Mutating a minibinder against the SsrA-binding protein of Bacillus cereus

The target is the SsrA-binding protein from Bacillus cereus, possibly only one domain of it.

Target sequence: MPKGTGKVIAQNKKAFHDYFIEETYEAGLVLQGTEIKSIRAGRVNLKDAFARVHNGEVWVHNMHINTYEQGNRFNHDPLRTRKLLLHKKEIDKLAGAAKETGYALVPLRIYLKNGFAKMALGLAKGKKQYDKRHDLKEKEAKREIARAFRDRQKM

Starting binder, 93 residues: SQDEAMAQILRDALQFVQDNADAFSKDSDDEPALFDAMLGLDVRVFRMLRENGISLDDPVVQVLERLMDLLYEERRPEVFIRLLRIMIEMYEQ

The two are predicted to dock like this:
């Protein structure tokens, strides 16, 4: 993403552990009630969020936006499904790409741009489920490199 | 060849980190800049792997993925660069 895209509200750091990110898209958000206030307060969690293409639209699921503290029993569902705003050409491309095995649409960032909430949506390929990430010291990394090249030669 | 393509991917990744070293460095407190730099690196590497038909199961790709995770976690671009040079040299010999 280019620098200076506005104030960053939330980032999905887990995404880099779970996915290889192929491409990013800027999407608008269709919000309700006081959700924009909660977003501006940083009360957004993207950890388990994902997006799906359905009937020519893109929808984000499991994006948690805290209820506003003046709330009562009529507060919004913090995990409600929300519509994303993308250009039609972008939606068509995401629909096609998401059909490939192992691909996912992953919310990467929420930010404010010109007073509007925006999302960086990632087209991502899942990494292997087994622990691919571990804390490597430089010595261990050199051994891993040597092993990988030996294993490549056997292929 | 896929070996030539993989070596070029490693060179491009190394250059990207060199060009953006400040954003990756632990001397920076700019978390959004780190996130943007990491996204840029991911997109660049994955696109090249896909364009050249290189499997994500390739052992060298798996090491590259782990080194990229380490770069993000430890914020030591000089270590990343040093390790990538080692990998590149293995293709050049």

Both the structures and the outcomes described here were computed from models of the interface; none was measured by experiment.

The first design changed the starting binder, its parent, at four positions: tryptophan in place of Asp58, asparagine in place of Val63, glutamine in place of Arg66 and lysine in place of Leu83. In the loop before helix 3, Asp58 had formed a salt bridge with the target's Arg152. On helix 3, Val63 lay against Glu144, and Arg66 paired with Glu144 while touching Leu136. Leu83, on helix 4, packed against Ala141 and Ile145. With these mutations, the affinity of the binder for the target was predicted to fall, and the parent was kept. The model gave no dependable placement, so new contacts can't be read. One likely factor is lysine's charge where a greasy leucine had met Ala141 and Ile145.

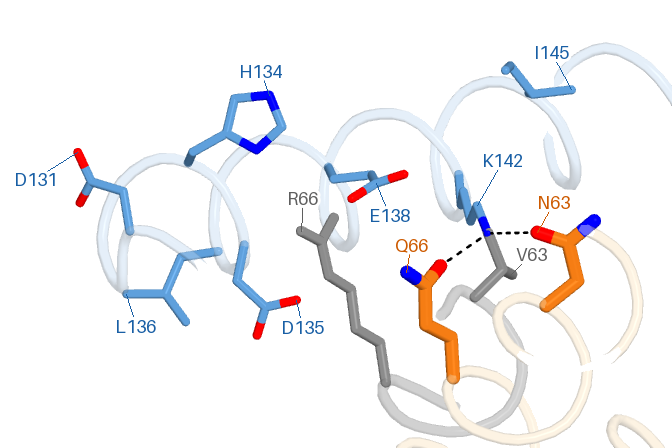
Close-up of glutamine in place of Arg66 and asparagine in place of Val63, with the old side chains gray, the new ones orange and target residues including Leu136, Glu138 and Ile145 blue. Each close-up shows one of several predicted models, with close polar atoms joined by dashes; the text goes by what most predictions agree on, which may be fewer bonds.

The next design put phenylalanine in place of Met38, proline in place of Val60 and aspartate in place of Glu65. Met38, on helix 2, had packed on the target's Phe16; Val60, near the start of helix 3, on Ala148 and Phe149; and Glu65, farther along that helix, on Phe20. If tested, this design would be expected to come out far behind the parent, which stayed in place. Again the modelled placement was too uncertain to read, and the contacts don't show which mutation did the harm.

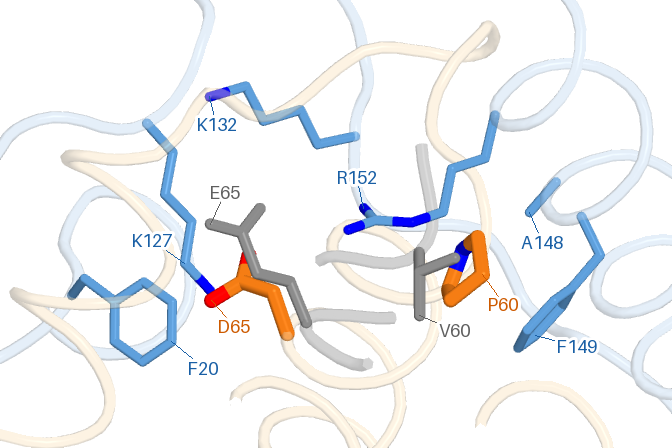
Close-up of proline in place of Val60 and aspartate in place of Glu65, laid onto the earlier design's pose, near the target's Phe20, Lys127, Ala148 and Phe149.

Next came alanine in place of Asp3, glutamate in place of Asp42, valine in place of Leu67 and lysine in place of Glu73. Asp3, on helix 1, had a salt bridge with the target's Arg152. Asp42, on helix 2, packed on Phe16, Phe20 and Ile21 and hydrogen-bonded to the backbone of Ile21. On helix 3, Leu67 only grazed Ala141, while Glu73 hydrogen-bonded to His17. The overall complex was predicted to be about as tightly bound as before, and the parent was retained. Glu42 kept Phe16 and gained a salt bridge with Lys127, but lost the backbone hydrogen bond; Ala3 made little contact, and Val67 and Lys73 made none that lasted. The new charge pair at position 42 may have offset some of the losses.

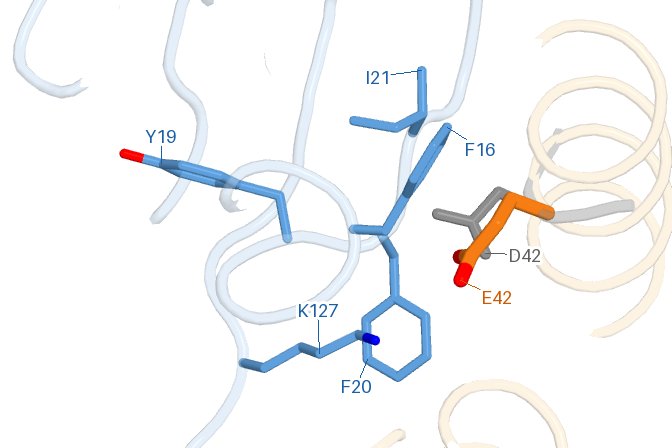
Close-up of glutamate in place of Asp42, with the target's Phe16, Tyr19, Phe20, Ile21 and Lys127.

Another design carried phenylalanine in place of Leu39, proline in place of Asp57, asparagine in place of Asp69 and glutamine in place of Arg82. Leu39, on helix 2, had packed on the target's Phe16, Ile21 and Thr24. The other three made salt bridges: Asp57, in the loop, with Lys128; Asp69, on helix 3, with Lys127; and Arg82, on helix 4, with Glu138. The binder's affinity was predicted to stay about where it was, so none of these mutations was carried forward. Phe39 held Phe16 and Ile21 and reached Leu108, while Pro57 lost its partner. Asn69 and Gln82 kept hydrogen bonds to Lys127 and Glu138, which probably softened the loss of charge.

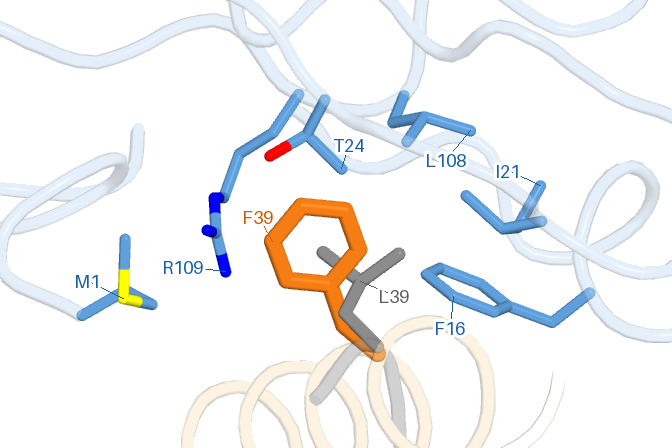
Close-up of phenylalanine in place of Leu39, with the target's Phe16, Ile21, Thr24 and Leu108.

Helix 2 then took three mutations: arginine in place of Glu31, alanine in place of Leu39 and serine in place of Asp42. Glu31 had paired with the target's Lys13, Leu39 packed on Phe16, Ile21 and Thr24, and Asp42 sat on Phe16, Phe20 and Ile21 with its hydrogen bond to the Ile21 backbone. If tested, this design would be expected to land far behind the parent, which was kept. No reliable new contacts emerged. Arginine at position 31 would probably have set one positive charge against another at Lys13, though the three effects can't be separated.

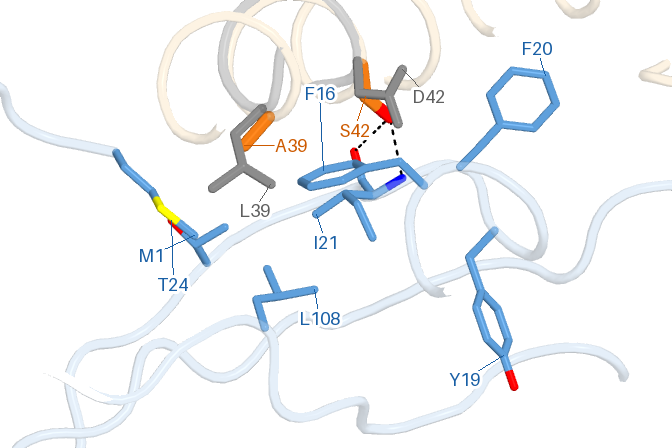
Close-up of alanine in place of Leu39 and serine in place of Asp42, with the target's Phe16, Tyr19, Phe20 and Ile21.

The following design had valine in place of Pro32, glutamate in place of Met38, tyrosine in place of Phe46 and glutamate in place of Ile86. On helix 2, Pro32 had touched the target's Val8, Met38 had packed on Phe16, and Phe46 on Phe20, Glu22 and Lys125. Ile86, on helix 4, lay against Lys142. The overall complex was predicted to be far more tightly bound, and all four mutations passed into a new parent. Val32 made only light contact, Glu38 stayed on Phe16, and Tyr46 kept Phe20 and Glu22. Glu86 gained a salt bridge with Lys142, despite lying near the like-charged Glu138. Opposite charge at Lys142 is a plausible contributor, but the four mutations came together.

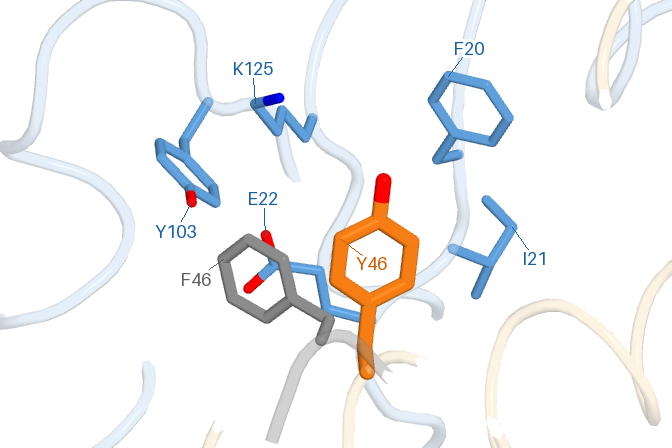
Close-up of tyrosine in place of Phe46, with the target's Phe20, Glu22, Tyr103 and Lys125.

On that parent, the next design placed asparagine in place of Asp42, alanine in place of Glu65 and glycine in place of Tyr72. Asp42 still had its contacts with the target's Phe16, Phe20 and Ile21. On helix 3, Glu65 touched Phe20 and paired with Lys125, and Tyr72 packed on Phe16. With these mutations, the affinity of the binder was predicted to rise, and all three were carried forward. Asn42's side chain now hydrogen-bonded to the backbone of both Tyr19 and Ile21, Ala65 rested on Lys127, and Gly72 offered a backbone hydrogen bond to Lys13. The neutral, polar asparagine probably suited the exposed backbone there, though its share of the gain is unknown.

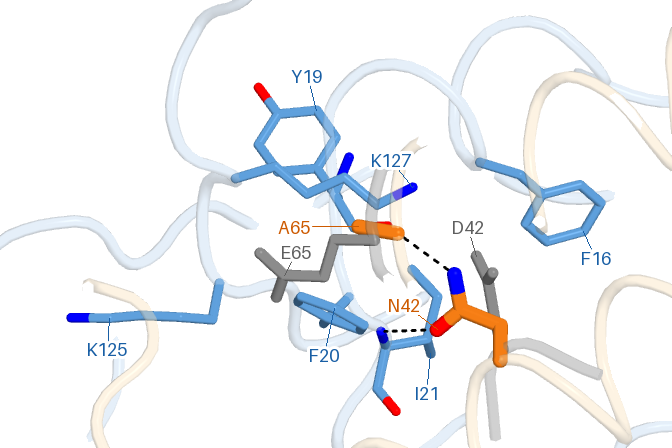
Close-up of asparagine in place of Asp42 and alanine in place of Glu65, with the target's Tyr19, Phe20, Ile21 and Lys127.

Then came isoleucine in place of Val43, lysine in place of Gln62 and glutamate in place of Met90. Val43, on helix 2, had packed on the target's Ile21; Gln62, on helix 3, on Lys128; and Met90, on helix 4, on Phe149. If tested, this design would be expected to come out roughly level with the parent, which was kept. Ile43 and Glu90 held their old partners, while Lys62 shifted to Tyr130. Isoleucine is only slightly larger than valine and just as greasy, so little change at Ile21 is unsurprising.

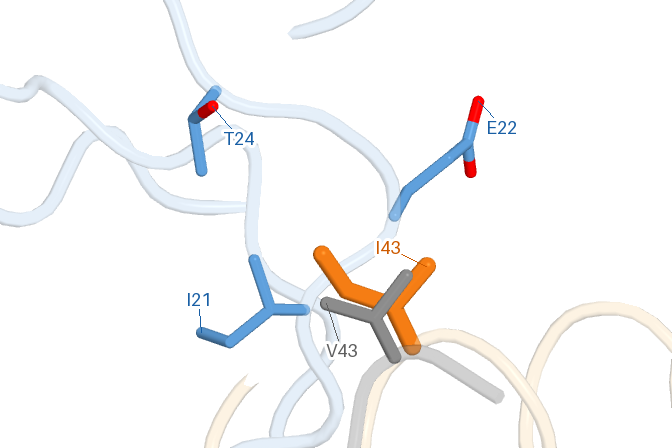
Close-up of isoleucine in place of Val43, with the target's Ile21, Glu22 and Thr24.

Another trio was tryptophan in place of Asp36, methionine in place of Tyr46 and glutamate in place of Pro59. Asp36, on helix 2, had a salt bridge with the target's Arg109. Tyr46 packed on Phe20, Glu22 and Lys125 and hydrogen-bonded to Tyr103. Pro59, at the start of helix 3, lay against Ala148, Asp151, Arg152 and Met155. The overall complex was predicted to be far more loosely bound, and the parent stayed. Trp36 spread over Met1, Pro2 and Arg109 without the salt bridge, and Met46 lost Lys125 and Tyr103. Glu59 sat near Asp151, where two negative charges would be expected to repel.

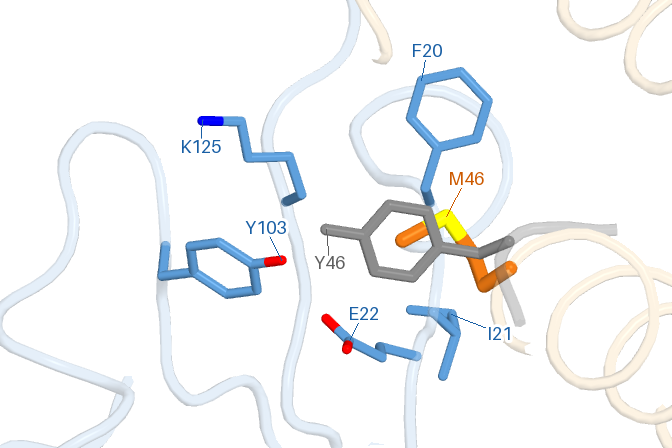
Close-up of methionine in place of Tyr46, with the target's Phe20, Glu22, Tyr103 and Lys125.

The start of helix 3 changed again, with tryptophan in place of Asp58 and of Pro59, alongside leucine in place of Met87 on helix 4. Asp58 by now barely met the target's Arg152, Pro59 had its four contacts there, and Met87 packed on Ile145 and Phe149. The affinity of the binder was predicted to fall sharply, so the parent was retained. Trp58 and Leu87 found no lasting partner, and Trp59 only brushed Ala141. Tryptophan was probably too bulky for the place proline had filled.

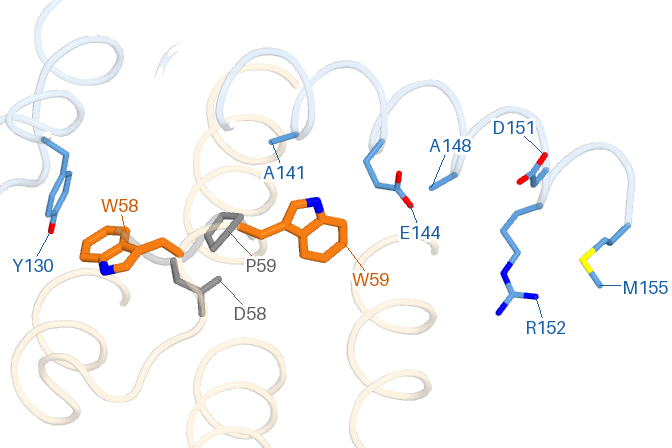
Close-up of tryptophan in place of Pro59 and of Asp58, with the target's Ala141, Ala148, Asp151 and Arg152.

The next design tried phenylalanine in place of Asn42, arginine in place of Tyr46 and alanine in place of Val60. Asn42 had its two hydrogen bonds to the target's backbone, Tyr46 its packing and its hydrogen bond to Tyr103, and Val60 its contacts with Phe149 and Arg152. If tested, it would be expected to come out far behind the parent, which was kept. Phe42 packed on Phe16, Phe20 and Lys127, but its side chain can't hydrogen-bond as asparagine's did, a likely cost. Arg46 kept Tyr103 and paired with Glu22, and Ala60 scarcely reached Ala148.

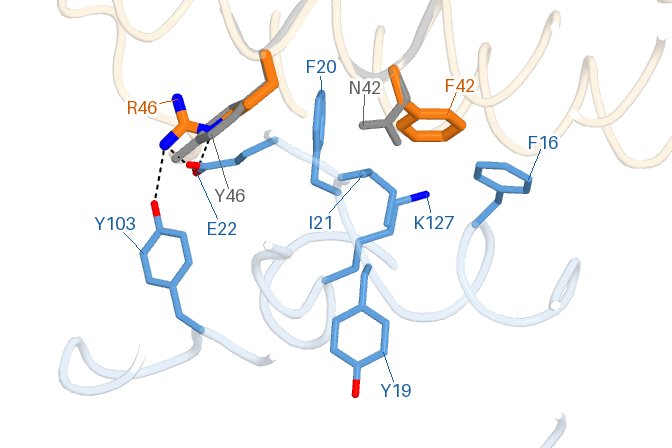
Close-up of phenylalanine in place of Asn42 and arginine in place of Tyr46, with the target's Tyr19, Phe20, Ile21, Glu22 and Tyr103.

Isoleucine in place of Leu67, alanine in place of Asp69 and aspartate in place of Arg82 followed. Leu67 had only grazed the target's Ala141. Asp69 paired with Lys127 and hydrogen-bonded to His17, and Arg82 had its salt bridge with Glu138. The overall complex was predicted to be far more loosely bound, leaving the parent unchanged. Ile67 reached Ile145, but Ala69 and Asp82 held nothing, and Asn42 lost its backbone hydrogen bonds. Aspartate probably suits position 82 poorly because it carries the same charge as Glu138.

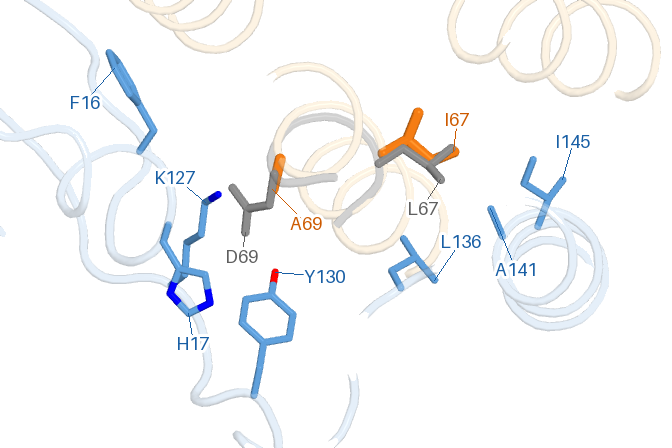
Close-up of alanine in place of Asp69 and isoleucine in place of Leu67, with the target's His17, Lys127, Ala141 and Ile145.

Four mutations came next: tryptophan in place of Asp3, glutamine in place of Glu38, phenylalanine in place of Val45 and methionine in place of Leu49. Asp3 had paired with the target's Arg152, and Glu38 packed on Phe16 and, in this parent, also formed a salt bridge with Lys13. Val45 and Leu49, both on helix 2, hardly reached Phe20. The affinity was predicted to drop a long way, and the parent was kept. Trp3 packed on Arg152 and Gln38 on Phe16, while Phe45 and Met49 had no lasting contact. Neutral glutamine can't form a salt bridge with Lys13, which may be part of the cost.

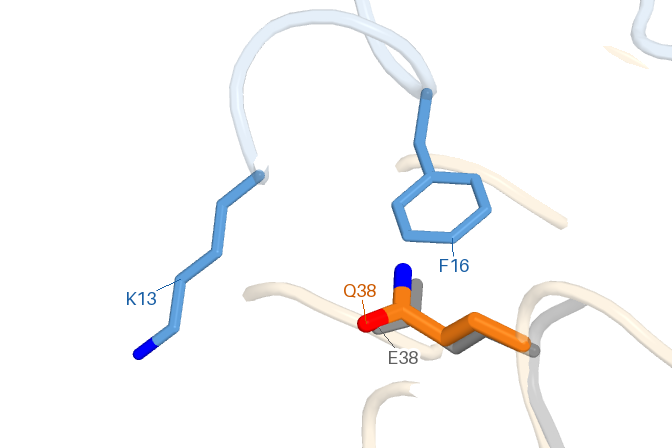
Close-up of glutamine in place of Glu38, with the target's Lys13 and Phe16.

Glutamate in place of Phe35, methionine in place of Glu73 and tyrosine in place of Glu74 made up another design. Phe35, on helix 2, had packed on the target's Gln11, Asn12, Lys13, Phe16, Leu108 and Arg109. On helix 3, Glu73 was barely in touch with His17, and Glu74 had no steady contact. If tested, this design would be expected to fall far short of the parent, which was retained. The modelled placement was not trustworthy, so no new contacts can be given. Losing a large aromatic side chain beside Phe16 and Leu108 is the likeliest cause.

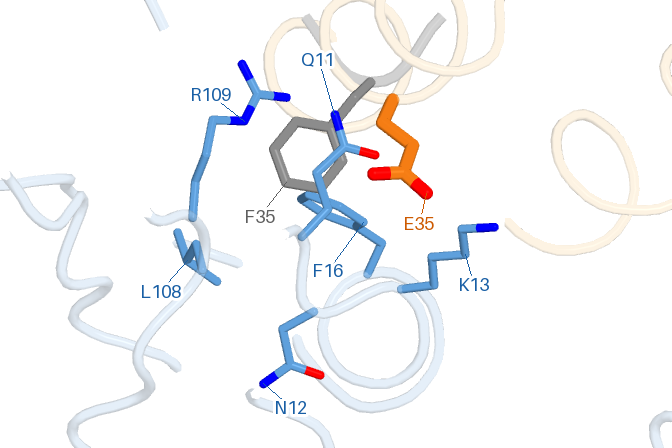
Close-up of glutamate in place of Phe35, with the target's Gln11, Lys13, Phe16, Leu108 and Arg109.

The last design combined valine in place of Glu38, tryptophan in place of Leu49 and tryptophan in place of Gln62. Glu38 had its salt bridge with the target's Lys13 and its packing on Phe16, Leu49 was barely in reach of Phe20, and Gln62 packed on Lys128. The overall complex was predicted to be more loosely bound, and the parent stood. Val38 kept Phe16 but had no charge for Lys13, a probable loss. Trp49 packed on Phe20, and Trp62 on Phe20, Lys127 and Lys128, yet Asn42 lost Phe16 and Leu56 lost Phe20.

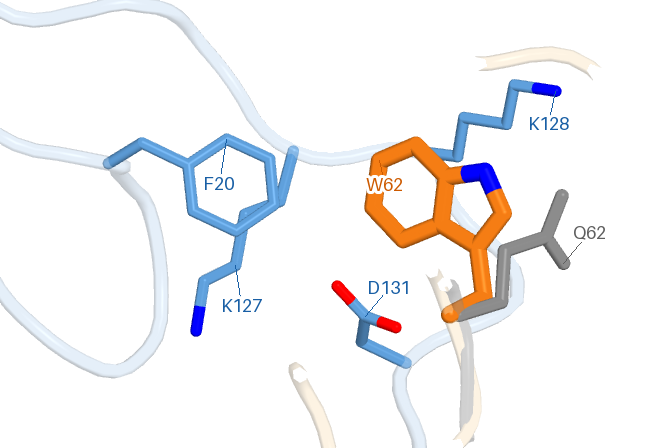
Close-up of tryptophan in place of Gln62, with the target's Phe20, Lys127, Lys128 and Asp131.

The best design overall was therefore the parent carrying Val32, Glu38, Asn42, Tyr46, Ala65, Gly72 and Glu86, predicted to bind far more tightly than the starting binder.

Final binder: SQDEAMAQILRDALQFVQDNADAFSKDSDDEVALFDAELGLNVRVYRMLRENGISLDDPVVQVLARLMDLLGEERRPEVFIRLLREMIEMYEQ

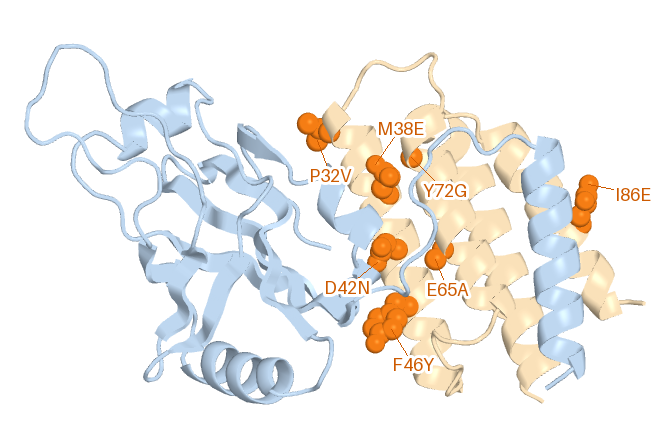
The whole final complex, with the target pale blue, the binder pale orange and the side chains that differ from the start shown as orange spheres.

For this target, the predictions favor a helix 2 that is greasy in places and polar in others. Position 35 appears to want a large aromatic side chain against Phe16 and Leu108, and position 39 a sizeable greasy one: phenylalanine held level there, while alanine appeared in a much weaker design. Position 42 seems best served by asparagine, which reaches the backbone of Tyr19 and Ile21. Tyrosine is favored at position 46, since designs with methionine or arginine there fell far behind, even though arginine kept the hydrogen bond to Tyr103.

Charge should answer charge. The predictions favor glutamate at positions 38 and 86, facing Lys13 and Lys142, and aspartate at 36, facing Arg109. At position 69 aspartate or asparagine can serve Lys127, and at 82 arginine or glutamine can serve Glu138. Proline at 59 and greasy side chains at 83 and 87 look worth keeping. What to avoid is a negative charge near Asp151 or Glu138 without a positive partner close by, tryptophan at 58 and 59, and added bulk that costs established contacts. Most of these mutations were tried in groups, so each lesson is a lead to test singly, not a settled rule.